Client: The target is the exodeoxyribonuclease VII small subunit from Mesoplasma: MENKDKSFDELMNETNQYINKLNSNDITMDEAMKLFELGVKNLNEAKAKLSENKAKIQKVLEDNKLEDFN
The starting antibody Fv, numbered sequentially along each chain, is: VH: QVQLVQSGAEVKKPGASVKVSCKASGYNFPSSFLNWVRQAPGQGLEWMGWIVPLFGFTNYAQKVQGRVTMTADTSTSTAYMDLRSLRSDDTAVYYCARPGTEGDSEALFGLDVWGQGTTVTVSS VL: DIVMTQTPLSLSVTPGQPASISCKSSQSLVFTEDISLLYWYLQKPGQPPQLLIYEASNRFSGVPDRFSGSGSGTDFTLKISRVEAEDVGIYYCMQGLQAATTFGQGTKVEIK

Here is the predicted structure of the unmutated complex.
């Protein structure tokens, strides 16, 4: 098993590949269910990385007494 | 108990749109495939596409590609099929149906639960 | 697309007599060694289709034992050993191998 933590971009690229395969006219039901599960896993991991990045940005703003630009 | 309950009958004119709903209960709706199948009067069953409600993954039959949008609201466990630019040959009963999966049905990949059907009539 | 072809398209049966319906697929429906993803449905008048047979030969829960399915690969048969009045309707075969599922044309079964 790989110990590599995938980046947000790698997760999104893999998810797009799964979605492309899901759109195939000949995809089997077994393959479609497996690809859906992989896509959900990748999207959940990507959401977690997005939340972590928001927290890091907020900490930098607070530590430097800066205002949120949004 | 697994159930699929659909919205009521619709009468539309050519060129209009129709949106049919399918409310699910008794199973893991967000993570399950949901199929739409239609049947014109006196005709056989025609698959239109599927959606997986979580994240909204879809696949549409080529015959209706470009005119159909399938969506879902996981908070209400309700799926929707929106068919646009209606023609008289879109007159049909529209069904939602779900495939069986390991652990929830003995009939793996079979459409084991069907909605009651929604009649859509397109006439001038 | 996997094309499903049923014969006959119409069947008129004397009550208590057997009926047989053939379904052929344009490509093999084998999922694993002994499992073909072929399903039979009955659509009674005014009702949605209901599942009768799954994986070619297994009766779905609550289906009477007068219904039986057989076949594998591309050739399948549904048999009704003694047709009853409640068996009237249209019978469909369906392939569940591809996510883009397809149905046979249907076989209308009527009582003589």
């Amino acid at each position: 098993m790989e110990n590599k933590d995938k980046s947000f971009d790698e997760l999104m690229n893999e998810t797009n590949q799964y979605i492309n395969k899901l759109n195939s006219n000949d995809i089997t039901m077994d393959e479609a269910m497996k690809l859906f599960e992989l896509g959900v896993k990748n999207l959940n991991e990507a959401k977690a990385k997005l939340s972590e990045n928001k927290a890091k940005i907020q900490k930098v703003l607070e530590d430097n007494k800066l205002e949120d630009f949004n | 108990q697994v159930q699929l309950v659909q919205s009521g009958a619709e009468v539309k004119k050519p060129g209009a749109s129709v949106k049919v709903s399918c409310k699910a209960s008794g199973y893991n709706f967000p993570s399950s495939f949901l199929n739409w199948v239609r049947q014109a009067p006196g005709q056989g069953l025609e698959w239109m596409g599927w959606i997986v409600p979580l994240f909204g993954f879809t696949n549409y039959a080529q015959k209706v590609q470009g005119r159909v949008t399938m969506t879902a609201d996981t908070s209400t466990s309700t799926a929707y099929m929106d068919l646009r630019s209606l023609r008289s040959d879109d007159t049909a009963v529209y069904y939602c149906a779900r495939p069986g999966t390991e652990g929830d049905s003995e009939a793996l990949f079979g459409l084991d639960v069907w909605g009651q059907g929604t009649t859509v009539t397109v006439s001038s | 697309d996997i094309v499903m072809t049923q014969t006959p398209l119409s069947l008129s049966v004397t009550p208590g007599q057997p009926a047989s319906i053939s379904c052929k697929s344009s490509q093999s429906l084998v999922f694993t060694e002994d499992i073909s993803l072929l399903y039979w449905y009955l659509q009674k008048p005014g009702q949605p289709p209901q599942l009768l047979i799954y994986e070619a030969s297994n009766r779905f829960s609550g289906v009477p034992d007068r219904f039986s399915g057989s076949g594998s690969g591309t050739d399948f048969t549904l048999k009704i050993s003694r047709v009853e009045a409640e068996d009237v309707g249209i019978y469909y075969c369906m392939q569940g191998l591809q996510a883009a599922t397809t149905f046979g044309q249907g076989t209308k079964v009527e009582i003589k």

Consultant: All structures and outcomes here come from computation, not experiment.

Client: Is there any binding benefit from heavy F33V + F57L + G100R?

Consultant: None; it's a large predicted liability, and the complex can't be modelled reliably. Originally, heavy F33 lies against target M29, A32, M33 and F36, and heavy F57 against target I19, L22, F36 and L43. Shrinking both rings probably sacrifices hydrophobic packing, though a bulky arginine near target M33 could also hurt.

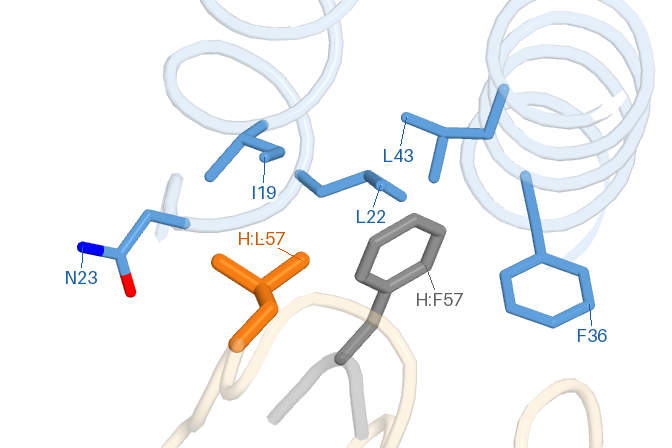
Heavy F57L near target I19, L22, N23, F36 and L43, with the old side chain gray, the new orange and the target's residues blue. The close-ups each come from a single predicted structure, whose polar contacts are dashed; the description keeps to bonds found in a majority of the models.

Client: Up, down or flat: how does light L97T affect binding?

Consultant: Down, in the prediction, with no dependable placement. Light L97, in CDR-L3, hydrogen-bonds to target M29 backbone to backbone. Threonine could too, so that contact doesn't explain the loss. The starting design remains the template, our best so far.

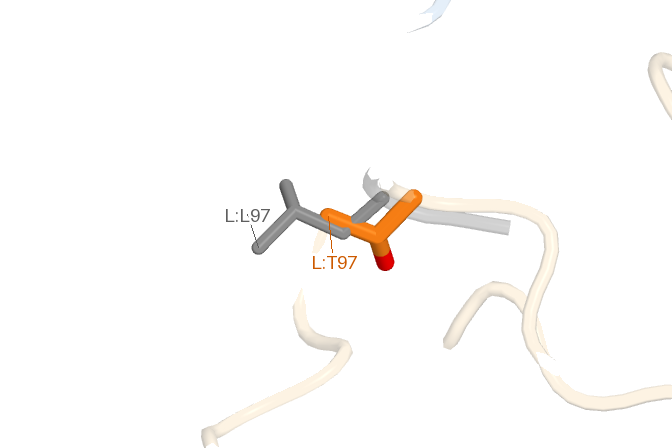
Light L97T, with no target residue near enough to draw.

Client: What's the effect of heavy F109E?

Consultant: Negative, strongly so by prediction, and the binding geometry becomes uncertain. Heavy F109, in CDR-H3, covers target M29, D30 and M33. Glutamate would plausibly put a poorly solvated charge between methionines and repel the aspartate.

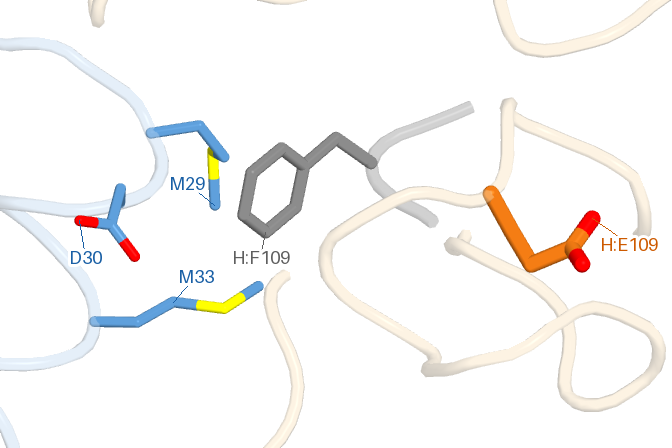
Heavy F109E, laid onto the earlier pose, near target M29, D30 and M33.

Client: Is the heavy F55Y candidate worse than the template?

Consultant: No, it's predicted to be better and becomes the template. The phenylalanine, in CDR-H2, rests on target V40, L43 and K47. Tyrosine keeps the V40 and L43 packing and hydrogen-bonds to target N44 and K47. Its hydroxyl seems to suit the polar edge of this hydrophobic patch.

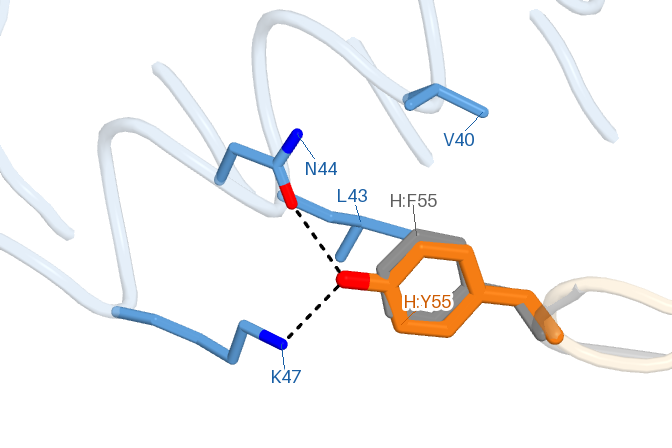
Heavy F55Y near target V40, L43, N44 and K47.

Client: Is heavy S31N + light Q98R + light T101I an upgrade?

Consultant: No, it's a predicted downgrade. Heavy 31 still touches target F36, light 98 keeps its contact with target D26 and adds a hydrogen bond to that backbone, and light 101 stays off the target. These contacts don't account for the decline.

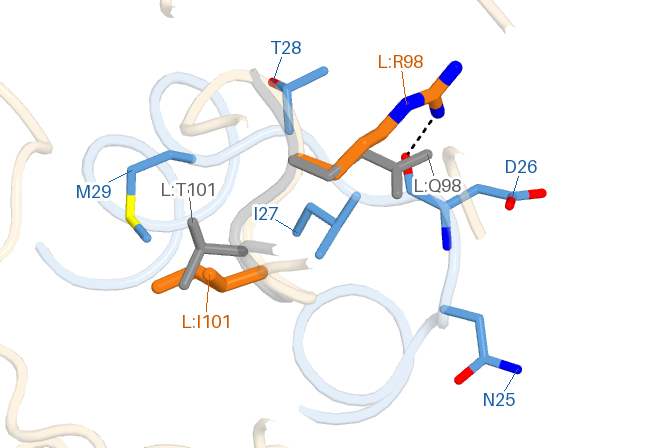
Light Q98R + T101I, with target N25, D26, I27, T28 and M29.

Client: Could heavy V52I + light L37A weaken the interaction?

Consultant: Yes, the model suggests so. Heavy 52 still meets target F36, and light 37 has no lasting target contact either way. However, heavy F33, W50 and L54 lose target F36, L22 and V40, respectively. Isoleucine may crowd its neighbours, or alanine may remove internal support.

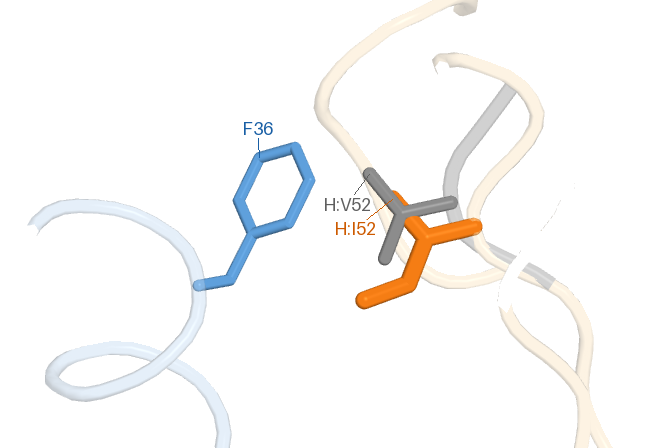
Heavy V52I beside target F36.

Client: Any benefit from heavy P99L + light Q98K?

Consultant: Yes, a predicted benefit, so both replacements enter the template. Proline only grazes target M33, whereas leucine packs against target M29. Glutamine simply rests on target D26; lysine adds a salt bridge to it, a hydrogen bond to its backbone and contact with target T28. Either the hydrophobic filling or the charge pairing could be responsible.

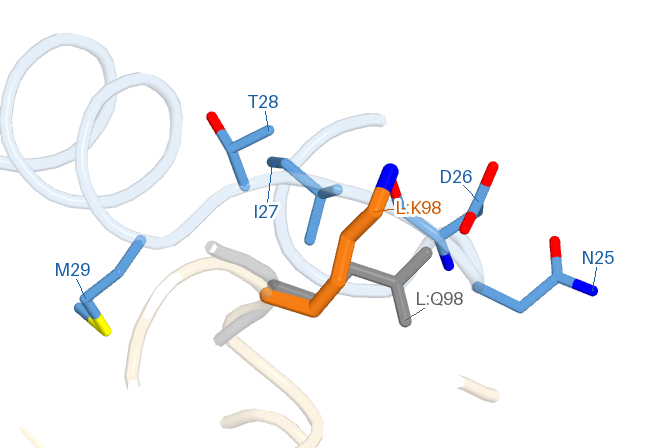
Light Q98K near target N25, D26, I27, T28 and M29.

Client: Does heavy Y55W send binding up, down or leave it flat?

Consultant: Down, as computed. Tryptophan holds only target L43, giving up tyrosine's packing on target V40 and K47 and its hydrogen bond to target N44. The larger ring apparently sits poorly among these neighbours.

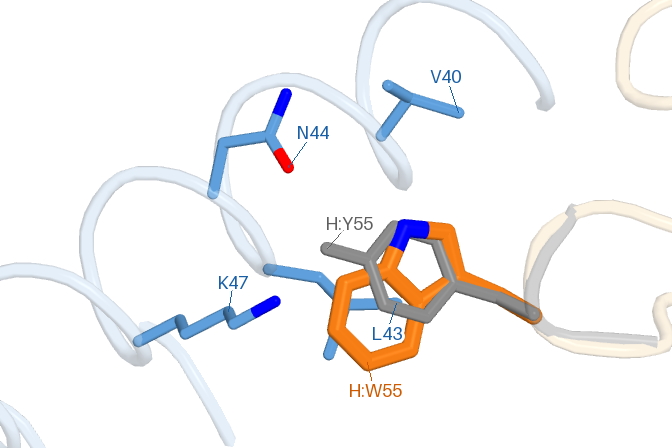
Heavy Y55W near target V40, L43, N44 and K47.

Client: What's the verdict on heavy W50L + heavy N59S + light G96H?

Consultant: Negative, with a large predicted drop. Heavy 50 loses target L22 and A32, and heavy 59 loses its hydrogen bond to the target L22 backbone, probably because the smaller side chains can't reach. Heavy Y55 also loses its bond to target N44. Light H96 gains packing on target M29, evidently without compensating.

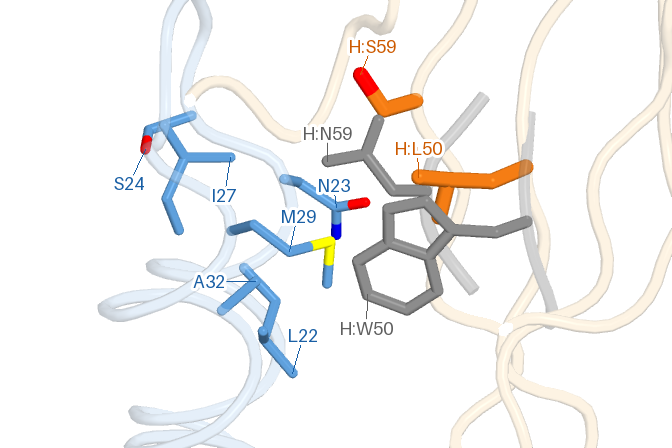
Heavy N59S + W50L near target L22, N23, S24, I27, M29 and A32.

Client: Does heavy T58V bind worse than the template?

Consultant: No, it's predicted to be about equivalent, and the template stays. Both similarly shaped side chains only brush target L22 and N23, so the hydroxyl seems to matter little.

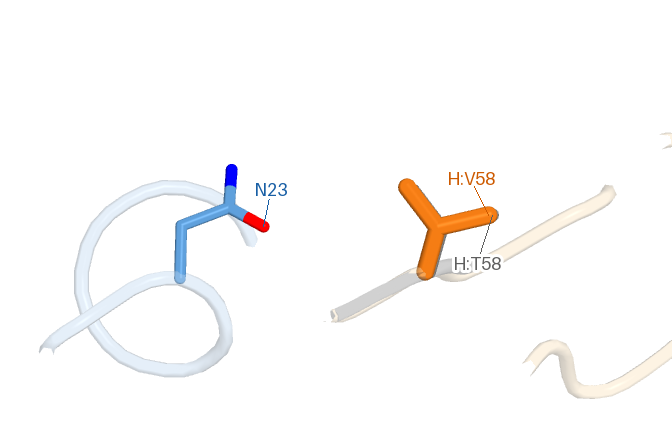
Heavy T58V beside target N23.

Client: Would heavy F33I + L99W be an upgrade?

Consultant: No, a steep downgrade is predicted, with no trustworthy arrangement of the complex. Heavy F33 and L99 both contact target M29 in the template. Isoleucine may fail to cover the ring's broad patch, and tryptophan may overfill the space beside it.

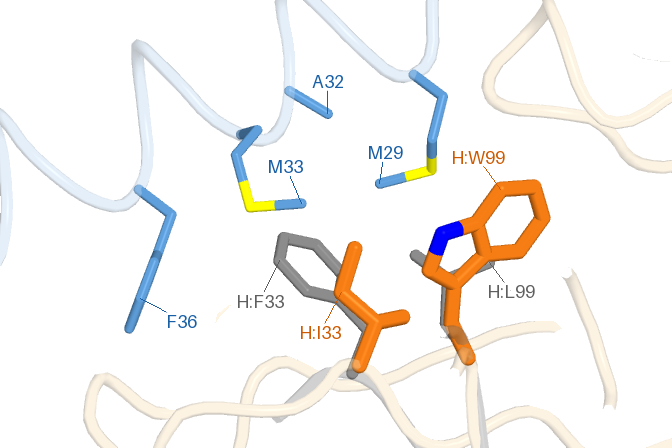
Heavy F33I + L99W, laid onto the earlier pose, near target M29, A32, M33 and F36.

Client: Might heavy Y55M + light G96M + light K98R weaken binding?

Consultant: Yes, weakening is expected. Heavy M55 lies along target F36, G39, V40 and L43 but loses target K47 and the hydrogen bond to target N44. Light R98 still touches target D26, without lysine's salt bridge or backbone bond. Those polar losses may outweigh light M96's new packing on target M29.

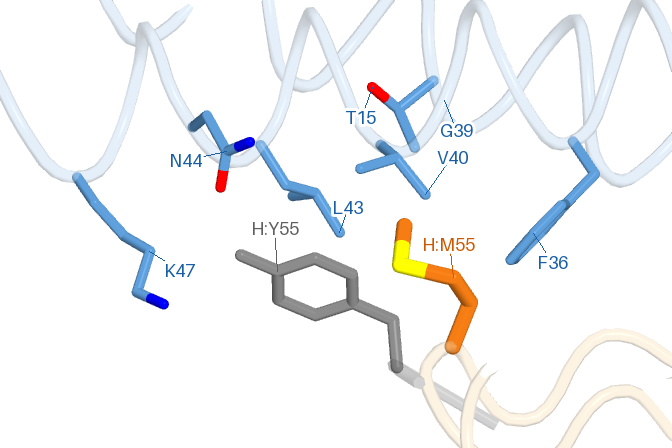
Heavy Y55M near target T15, F36, G39, V40, L43, N44 and K47.

Client: Does heavy N59K + F109L bring any benefit?

Consultant: No predicted benefit and no harm, so the template is unchanged. Lysine keeps the hydrogen bond to the target L22 backbone, adds one to the target S24 backbone and contacts target I27. Leucine only skims target M29 and M33, where phenylalanine packs closely. A gain and a loss may be cancelling.

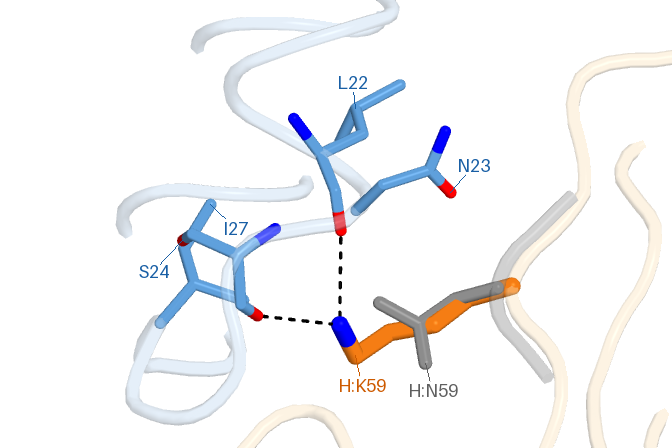
Heavy N59K near target L22, N23, S24 and I27.

Client: Up, down or flat for heavy S31T + Y55A + F109Y?

Consultant: Sharply down, by prediction, and the model can't place the antibody with confidence. Alanine removes the ring that spans target V40 to K47, a plausible cause. The added hydroxyl near target M29 and M33, or threonine near target F36, could contribute too.

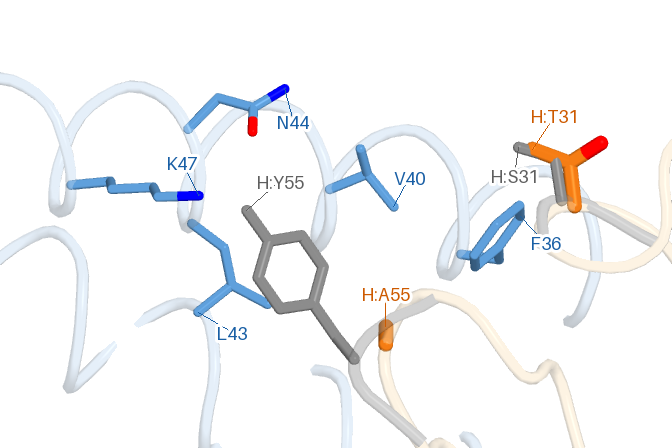
Heavy Y55A + S31T, with target F36, V40, L43, N44 and K47.

Client: How does heavy V52R + L99P affect binding?

Consultant: Negatively, by a wide computed margin, with the docking left in doubt. Arginine puts a long, charged side chain where valine meets target F36, and restoring proline presumably gives up leucine's contact with target M29. Earlier templates tolerate that proline, so arginine is the likelier problem.

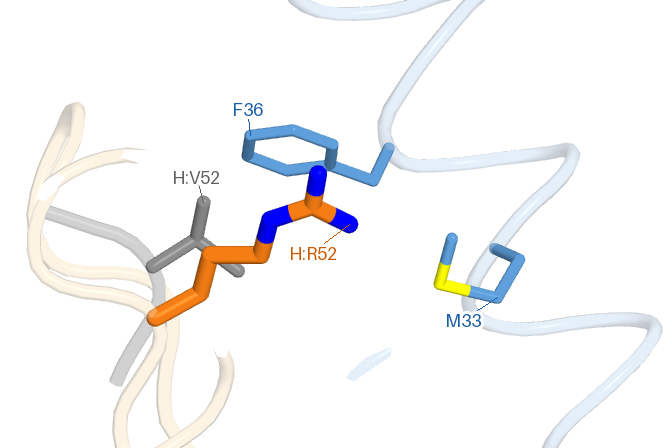
Heavy V52R near target M33 and F36.

Client: Is heavy V52L + light T32S worse than the template?

Consultant: Yes, it's predicted to be far worse. Leucine still touches target F36, but heavy F33 loses that residue and heavy Y55 loses target K47. Light 32 has no stable target contact before or after. Crowding at heavy 52 is plausible, though not isolated.

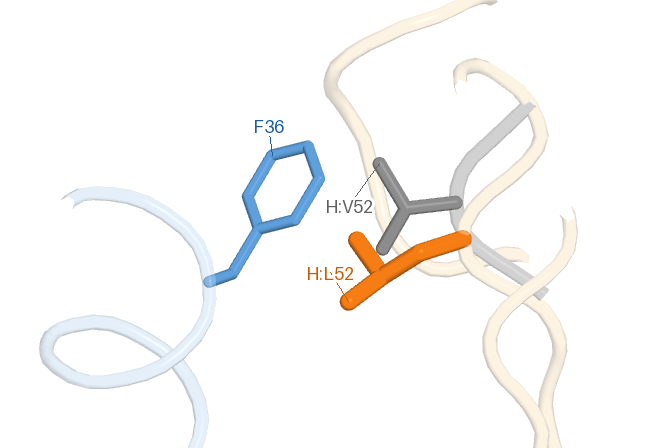
Heavy V52L beside target F36.

Client: Is heavy T101P + light F31L an upgrade?

Consultant: No, it's a major predicted downgrade. Proline loses threonine's contact with target M33 and may reshape CDR-H3. Light 31 still touches target D30 as leucine, while heavy W50 and F57 slip off target A32 and G39, respectively.

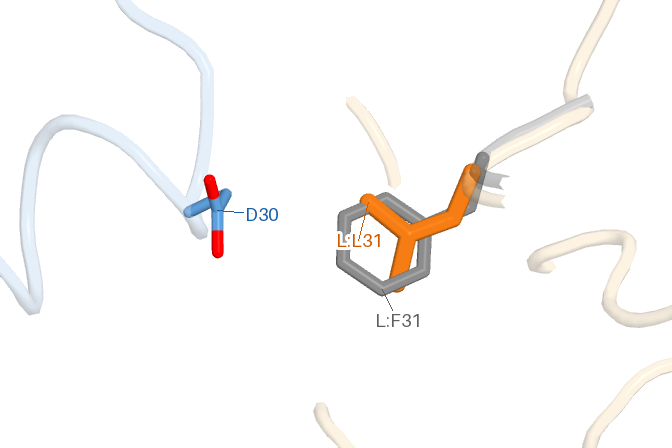
Light F31L beside target D30.

Client: Could heavy V52G + L54E + Y55W weaken the interaction?

Consultant: Unlikely; it's predicted to strengthen it, and this candidate becomes the template. Glycine nearly gives up valine's contact with target F36. Glutamate keeps leucine's packing on target V40 and adds a hydrogen bond to target N44. Tryptophan now retains target V40, L43 and K47 and also bonds to N44, although elsewhere light K98 loses its salt bridge. Since Y55W alone is unfavorable, its neighbours appear to matter: glycine may give the loop freedom to seat the larger ring, or glutamate may anchor it.

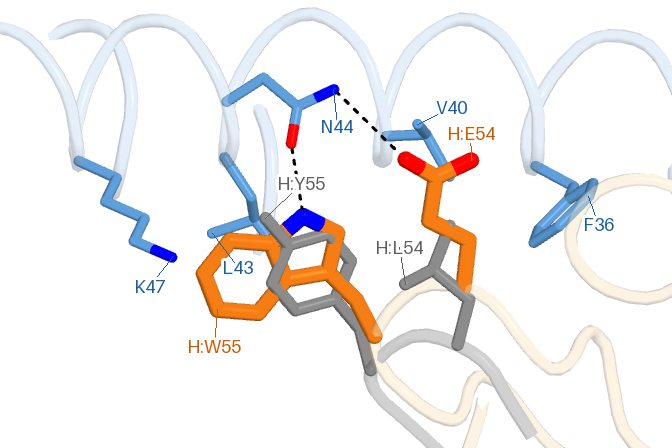
Heavy Y55W + L54E near target F36, V40, L43, N44 and K47.

Client: Which design is best overall?

Consultant: That last candidate, confidently modelled and predicted to bind far better than the start. It carries heavy V52G + L54E + F55W + P99L and light Q98K: VH: QVQLVQSGAEVKKPGASVKVSCKASGYNFPSSFLNWVRQAPGQGLEWMGWIGPEWGFTNYAQKVQGRVTMTADTSTSTAYMDLRSLRSDDTAVYYCARLGTEGDSEALFGLDVWGQGTTVTVSS VL: DIVMTQTPLSLSVTPGQPASISCKSSQSLVFTEDISLLYWYLQKPGQPPQLLIYEASNRFSGVPDRFSGSGSGTDFTLKISRVEAEDVGIYYCMQGLKAATTFGQGTKVEIK

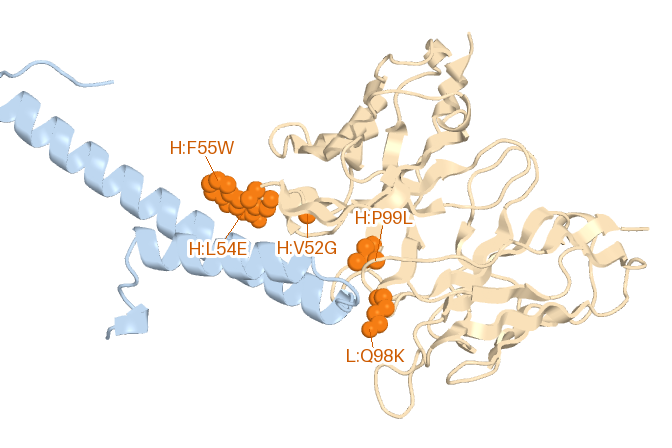
The final complex, target pale blue and binder pale orange, with side chains that differ from the start as orange spheres.

Client: What does this target want from a binder?

Consultant: The predictions favor aromatic cover for its hydrophobic helical surface: heavy F33 over target M29, A32, M33 and F36, heavy F57 over target I19, L22, F36 and L43, and heavy W50 at target A32. Hydrophobic heavy L99 and F109 flank target M29, with heavy T101 at target M33.

At the edges they favor polar partners. Heavy 55 suits a ring that can hydrogen-bond to target N44: tyrosine, or tryptophan alongside heavy G52 and E54. Heavy 59 suits asparagine, or perhaps lysine, reaching the target L22 backbone. Light K98 meets target D26, while light L97 and A99 pair with the backbone of target M29 and I27.

They disfavor a negative charge at heavy 109 and threonine at light 97. On evidence from combined replacements only, they also argue against shrinking heavy 33, 50 or 57, enlarging heavy 52, proline at heavy 101 and arginine at light 98.